Engineer: The target is a DUF1643 domain-containing protein from Bacillales, possibly just one domain of it. The site is a helix and its neighbouring loops.

Target sequence: MKIVSENIKSTAVFSEDQNHEYRYLLTREWDSNKKKATVIMLNPSKATHLKFDTTIMNVHNFIIDYENESYGSYSIVNLFAYRSTDPKLLVNRRQNFEMENDKFLKDAFDNSDIIIIAWGRDFSKVNAITRREINARISNVLEILRAYQNKIYIFWDGKEELINIMPRHPVFLKSYWKLIEYNI

Starting minibinder, 65 residues: MLVVYVEHGDKYYPYPPSSDIEKVVRFLMAYYKKFGDNGEYNVYSADDELAEELIRRFKEAVARS

Predicted structure:
């Protein structure tokens, strides 16, 4: 019989409003001596410091195994801090809360060995105004990311052709996928 | 970096972020040949000069087509 045990420190930073409608950061760490990953997605959903959603579970399991278990933590940041299960609801976000988001992006990027862009590539299901806002935000975050070019990656399923490849969202991420360098 | 996409009807056609104006113009012109003035051609960049140059080059390519 073999018993193993592990401690994971889970930290989330929420807005100070009544319902914590904005999540700026979610970090899980199990080994402070190992490498650190940041994943940047579109916007937060249900996950908290205690609770997983499907997307965060997929990222967690991928990072645990990646590069012969050489990673000890991951951080989740987003283009928008507003929590919603449906991107259509991004119209309800307030700029005074969103303006705090960039400092968390920059801090996570500074402290990470890799940055994985995972905000998705298909915004056909939101209205045209929201689609414009998402693409404008992408252009601004890409400007921030230029300082980190040597550590930028995306998820790759091992099959998709690399020409014109765009960042995929982790909803379908499998543990056997890979990271490839992404030039911005 | 240029973030561009084309809309026509209910369809959305993105291009990967790029600093290569020539490649982005070719992408936009491929869709301009399909949709003409009925398409929406969207350009975003944190670099205003890059966005302005792309728009200028795209308009020139349209005028020649």
């Amino acid at each position: 019989m073999k018993i193993v045990s592990e401690n994971i420190k889970s930290t989330a930073v929420f807005s100070e409003d009544q319902n914590h409608e904005y999540r700026y950061l979610l970090t899980r760490e199990w080994d402070s001596n190992k490498k650190k990953a940041t994943v940047i997605m579109l916007n937060p959903s249900k996950a908290t410091h205690l609770k997983f959603d499907t997307t965060i579970m997929n990222v967690h399991n991928f990072i645990i195994d990646y590069e012969n278990e050489s990673y000890g933590s991951y951080s989740i940041v987003n283009l928008f801090a507003y929590r919603s299960t449906d991107p259509k609801l991004l119209v309800n976000r307030r700029q005074n809360f969103e303006m705090e988001n960039d400092k968390f992006l920059k801090d996570a990027f500074d402290n990470s060995d890799i940055i994985i862009i995972a905000w998705g590539r298909d915004f056909s299901k939101v209205n045209a105004i929201t689609r414009r806002e998402i693409n404008a935000r992408i252009s601004n975050v890409l400007e921030i990311l230029r300082a980190y070019q040597n550590k930028i990656y995306i998820f790759w399923d091992g099959k998709e052709e690399l020409i014109n490849i765009m960042p995929r969202h982790p909803v379908f991420l499998k543990s056997y996928w890979k990271l490839i360098e992404y030039n911005i | 970096m240029l973030v561009v996409y084309v809309e026509h009807g209910d369809k959305y056609y993105p291009y990967p972020p790029s600093s290569d104006i020539e490649k982005v113009v070719r992408f936009l012109m491929a869709y301009y040949k399909k949709f003409g003035d009925n398409g929406e051609y969207n350009v975003y960049s944190a670099d205003d000069e890059l966005a302005e140059e792309l728009i200028r080059r795209f308009k020139e390519a349209v005028a020649r087509s």

Analyst: Every structure and binding outcome here comes from prediction, and none is measured.

Engineer: Binder P16, in a loop, rests against target N164 and M166. Does P16E leave predicted affinity intact?

Analyst: No, predicted affinity drops, so the starting design stays as the baseline. The glutamate touches N164 and makes a backbone hydrogen bond to it, and binder Y15 also meets N164. Losing the nonpolar contact with M166 may outweigh those gains.

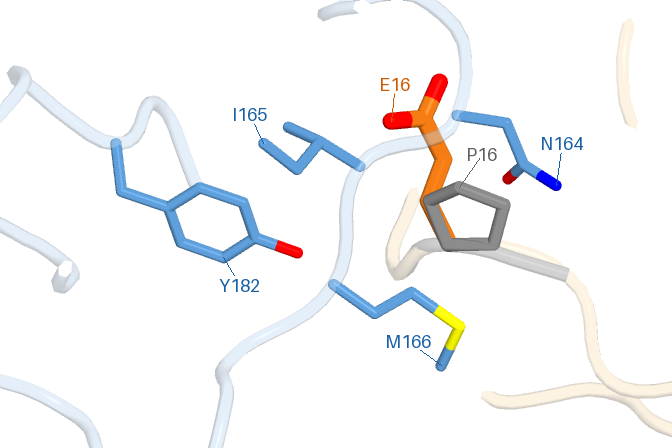
P16E beside target N164 and M166, with the old side chain gray, the new one orange and target residues blue. Dashes in these pictures mark polar contacts in a single prediction; the text follows the consensus of the predictions, so the two can differ.

Engineer: On the binder's strands, Y5 touches target R131 and N135; Y12 touches D122, F123, S124 and R131; and Y44 touches R132, N135 and A136. Is Y5F+Y12K+Y44M predicted to bind more strongly than the baseline?

Analyst: No, far more weakly, with no reliable predicted pose. Altering three interface tyrosines probably disrupts too much packing, but I can't blame any single change.

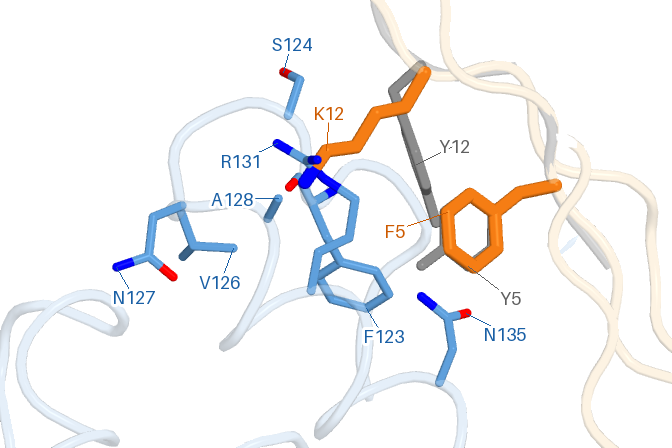
Y12K and Y5F laid onto the earlier pose, near target F123, S124, R131 and N135.

Engineer: Binder E7, on the first strand, forms a salt bridge with target R131. In the loops, P16 meets target N164 and M166, and A46 meets E143. Does E7I+P16A+A46L hurt modelled binding?

Analyst: Yes, badly, and the binder's placement becomes uncertain. Isoleucine cannot pair with arginine's charge, which may contribute, though the three effects are inseparable here.

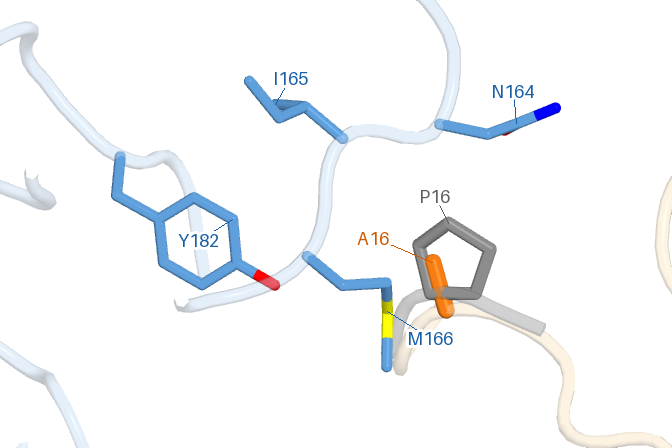
P16A with target N164, I165, M166 and Y182.

Engineer: Binder Y12, on the second strand, lies against target loop residues D122 to S124 and helix residue R131. Does predicted affinity survive Y12E alone?

Analyst: No, it falls steeply, and no dependable pose emerges. The change removes a broad ring and puts a negative charge near target D122, and either could be costly.

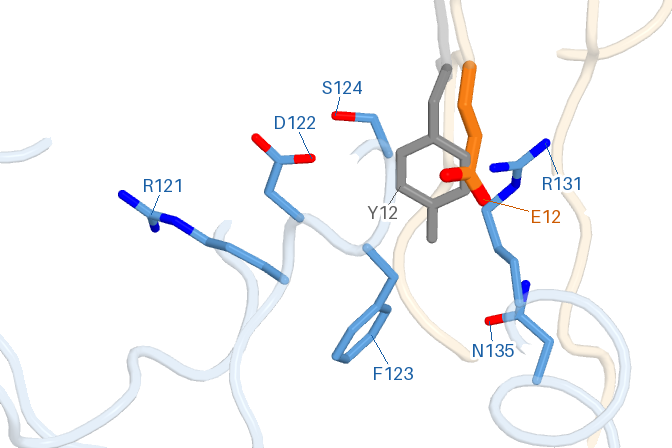
Y12E with target D122, F123, S124 and R131.

Engineer: Binder Y44, on the third strand, covers target R132, N135 and A136. Is Y44S expected to be a stronger binder?

Analyst: No, about equivalent, so the baseline stays. Serine reaches only A136, which suggests that tyrosine's extra contacts bring little net benefit.

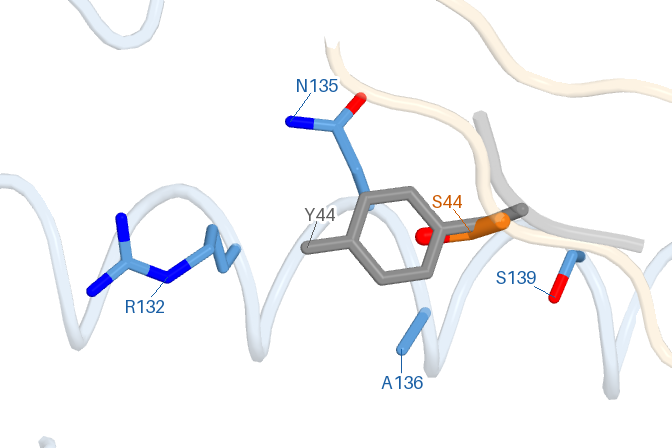
Y44S facing target R132, N135 and A136.

Engineer: Does Y44F, at that same tyrosine over target R132, N135 and A136, hurt predicted binding?

Analyst: No, it helps, and F44 joins the baseline. Phenylalanine keeps the same partners. It may offer the ring's packing without the cost of partly burying a hydroxyl.

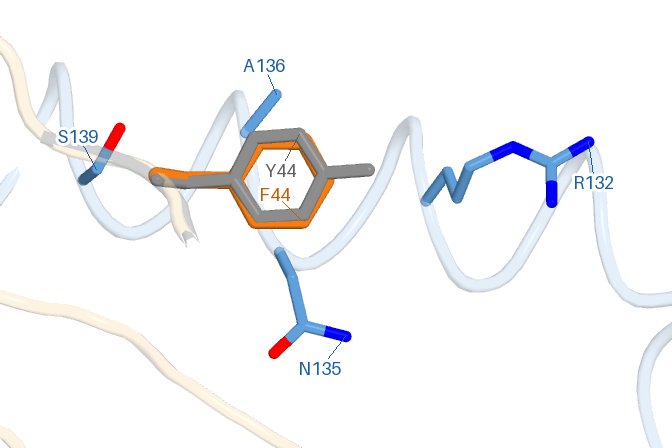
Y44F facing target R132, N135 and A136.

Engineer: Binder E7 still has its salt bridge to target R131. Does E7Q preserve computed affinity?

Analyst: No, it drops sharply, and the binder has no convincing pose. Glutamine has similar reach but no charge, so losing the salt bridge is a possible cause in this particular sequence.

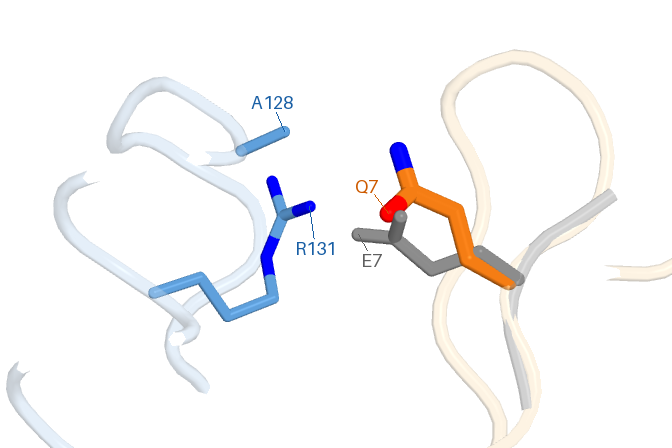
E7Q laid onto the earlier pose, near target A128 and R131.

Engineer: Binder E7 pairs with target R131, while P16 touches target N164 and M166 and its loop neighbour Y15 only grazes them. Is E7Q+Y15F+P16E a stronger binder in the prediction?

Analyst: No, far weaker, with no trustworthy contacts to read. E7Q and P16E each lose in separate steps, so both may contribute. The effect of Y15F is unknown.

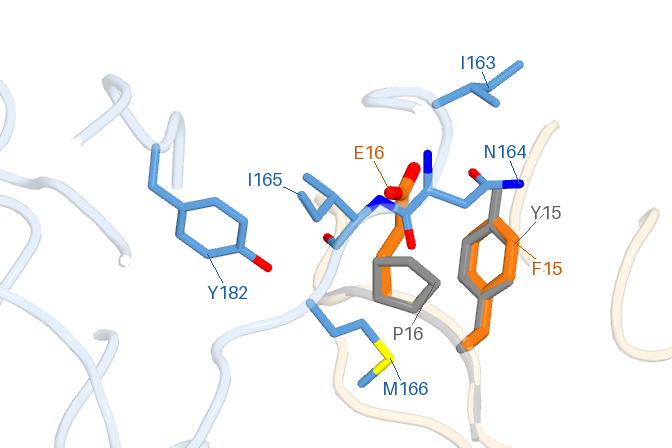
P16E and Y15F laid onto the earlier pose, near target N164 and M166.

Engineer: Take E7Q+Y15F+A51K. Binder E7 pairs with target R131, Y15 grazes N164 and M166, and A51, in the binder's second helix, has no lasting target contact. Does this hurt predicted binding?

Analyst: No, it helps, and all three changes enter the baseline. Q7 hydrogen-bonds to R131, F15 remains marginal, K51 makes no steady contact, and binder M1 loses its packing against target L142. So the charge at position 7 is not always needed. The contacts don't explain why this combination succeeds, and no single change earns the credit.

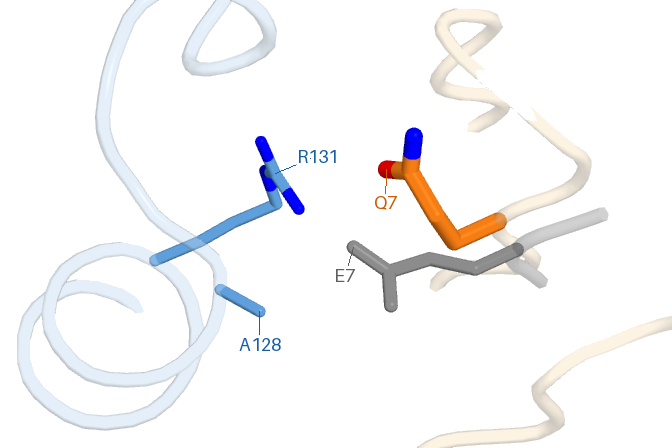
E7Q with target A128 and R131.

Engineer: Binder Q7 now bonds to target R131. Y12 lies against D122 to S124 and R131 and hydrogen-bonds to N135, while E40, on the third strand, brushes target R132. Does Q7Y+Y12V+E40Q leave modelled affinity intact?

Analyst: No, it falls a long way, and the pose is unresolved. Losing the Y12 ring is a plausible cause, given Y12E, but the other changes could matter too.

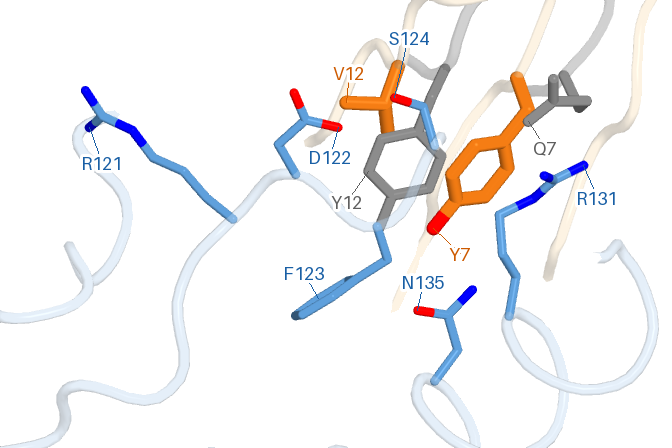
Y12V and Q7Y with target F123, S124, R131 and N135.

Engineer: Binder N42, also on the third strand, hardly reaches target R132. Is N42G predicted to bind more strongly than the baseline?

Analyst: Yes, far more strongly, and it becomes the baseline. Glycine itself hardly touches R132, but binder Q7 gains contact with target S124, Y12 with R121, and E40 with R131. Removing the side chain may let the sheet settle more snugly against the target.

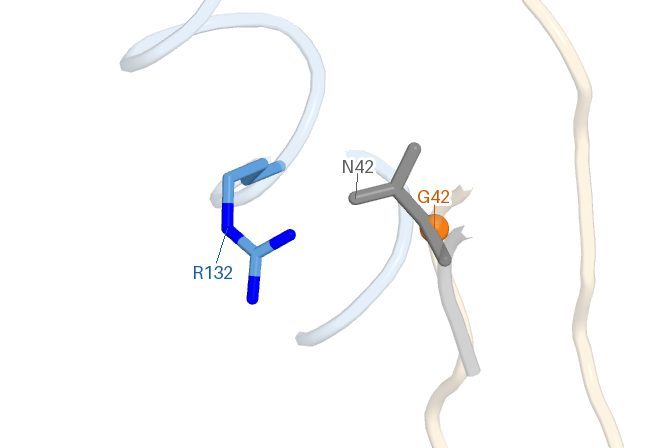
N42G beside target R132.

Engineer: Binder V3, on the first strand, sits against target N135, I138 and S139. Does V3H hurt computed binding?

Analyst: Yes, it does. Histidine hydrogen-bonds to N135 and keeps I138 but loses S139. Binder M1 gains target R146, and binder D10 gains a backbone hydrogen bond to S124. Even so, compact, strand-favoring valine seems to fit this helix face better.

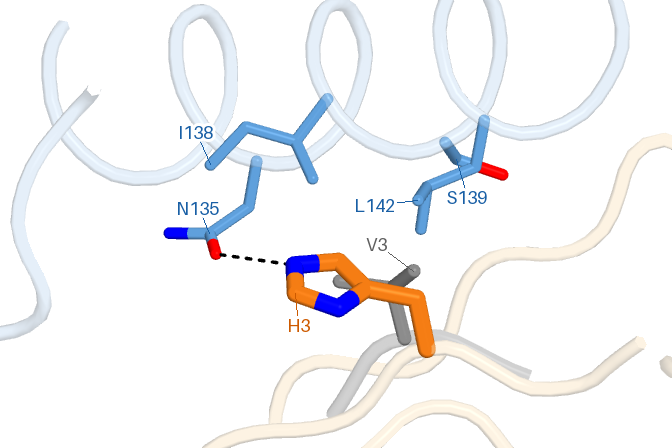
V3H with target N135, I138, S139 and L142.

Engineer: Binder E40 now touches target A128 and forms a salt bridge with R131. Does predicted affinity hold with E40I?

Analyst: No, it drops heavily, leaving no credible pose. A nonpolar side chain probably deprives R131 of an important charge partner.

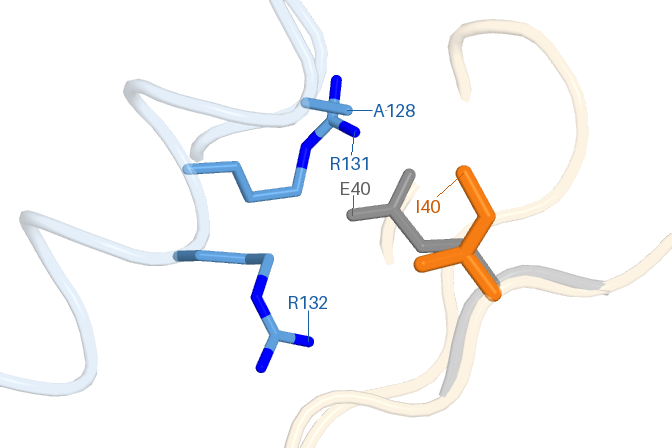
E40I laid onto the earlier pose, near target A128, R131 and R132.

Engineer: Binder Y12 spans target R121 to S124 and R131, and hydrogen-bonds to N135. Is Y12S expected to be a stronger binder?

Analyst: No, weaker. Serine keeps only S124, and a new backbone hydrogen bond from binder D10 to S124 doesn't compensate. Tyrosine likely matters because it reaches both loop and helix.

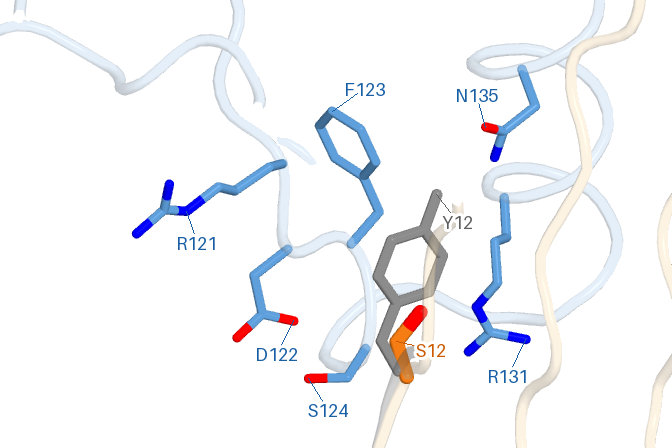
Y12S with target R121 to S124, R131 and N135.

Engineer: Binder D48, in the second helix, has no persistent contact with the target. Does D48E hurt modelled binding?

Analyst: No, it is essentially unchanged, and the baseline keeps D48. Glutamate finds no steady partner either, as seems reasonable for a swap that preserves charge outside the interface.

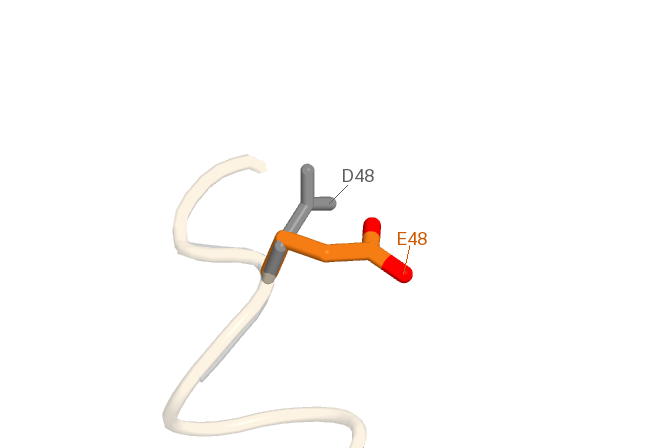
D48E, with no target residue close enough to draw.

Engineer: Binder P16 still rests on target N164 and M166. Does P16Y leave predicted affinity intact?

Analyst: Yes, it is about the same, and proline stays. Tyrosine hydrogen-bonds to target W119, makes a backbone hydrogen bond to Y182, and touches I138, L142, M166 and P167. Those gains may only offset the loss of proline's rigidity. Unlike glutamate, it keeps M166.

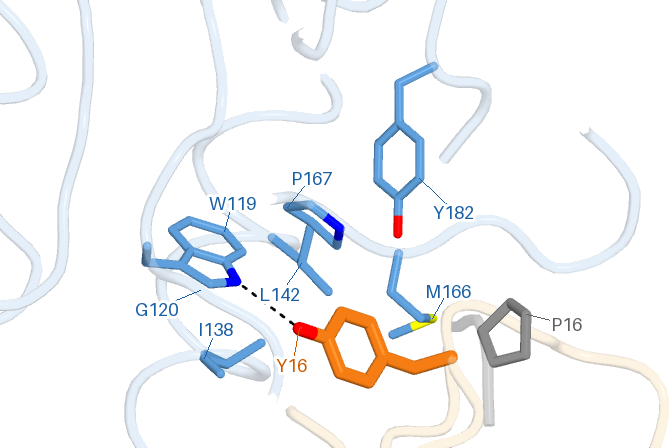
P16Y with target W119, I138, L142, M166, P167 and Y182.

Engineer: Binder Y5 leans on target R131 and N135. Is Y5H computed to be stronger than the baseline?

Analyst: No, equivalent, so it isn't carried forward. Histidine touches R131 and hydrogen-bonds to N135, while binder Q7 gains a hydrogen bond to the backbone of target S124. Either polar ring appears to serve.

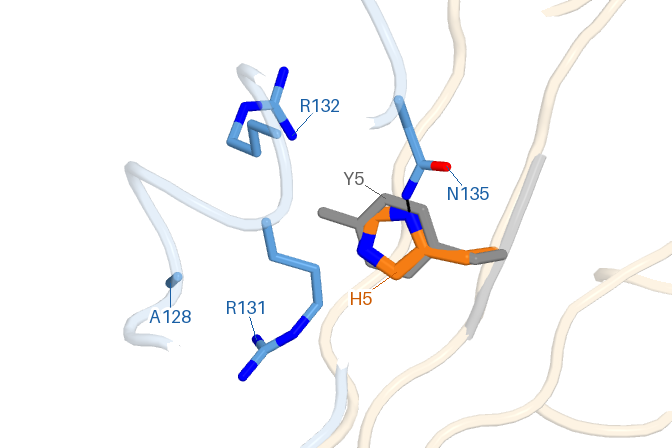
Y5H with target A128, R131, R132 and N135.

Engineer: Binder Q7 touches target S124 and hydrogen-bonds to R131. Does Q7D hurt predicted binding?

Analyst: Yes, severely, although aspartate forms a salt bridge with R131. It loses S124, binder Y5 and E40 shift from R131 toward R132, and Y12 loses target R121. Glutamate and glutamine each work in some baseline, so aspartate may be too short, disturbing the surrounding contacts as it reaches the arginine.

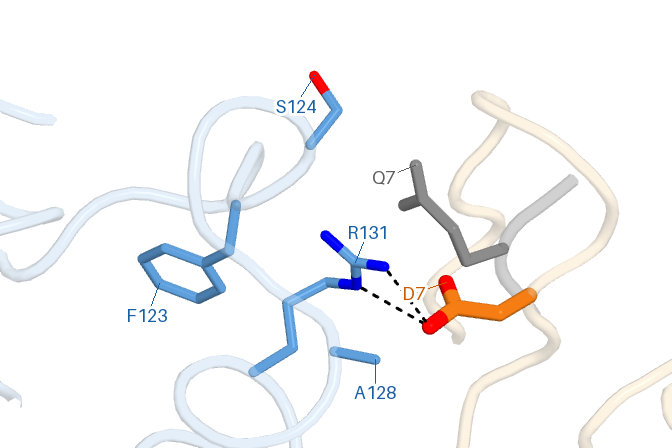
Q7D with target F123, S124, A128 and R131.

Engineer: Which design comes out best overall?

Analyst: The one carrying E7Q+Y15F+N42G+Y44F+A51K. It is predicted to bind far better than the start, with a confidently modelled interface.

Final sequence: MLVVYVQHGDKYYPFPPSSDIEKVVRFLMAYYKKFGDNGEYGVFSADDELKEELIRRFKEAVARS

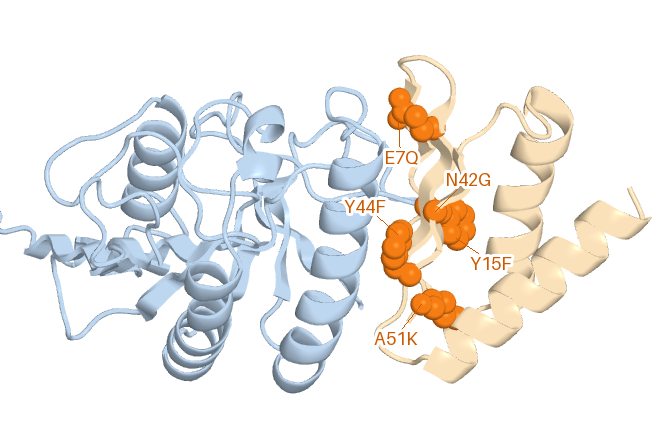
The whole final complex, with the target pale blue, the binder pale orange and side chains that differ from the start as orange spheres.

Engineer: What does this target want from a binder?

Analyst: The predictions favor a sheet lying against the target helix and organized around target R131. Binder E40 supplies a negative charge, Q7 a long hydrogen-bonding side chain, position 5 a polar ring, and Y12 a ring linking the helix to the nearby loop. Q7 is supported only alongside F15 and K51.

They also favor glycine at binder position 42, phenylalanine at 44, compact valine at 3, and proline or tyrosine at 16 against target M166. They argue against a small or acidic residue at 12, isoleucine at 40, aspartate at 7, histidine at 3 and glutamate at 16. A new hydrogen bond or salt bridge needs weighing against the packing it displaces.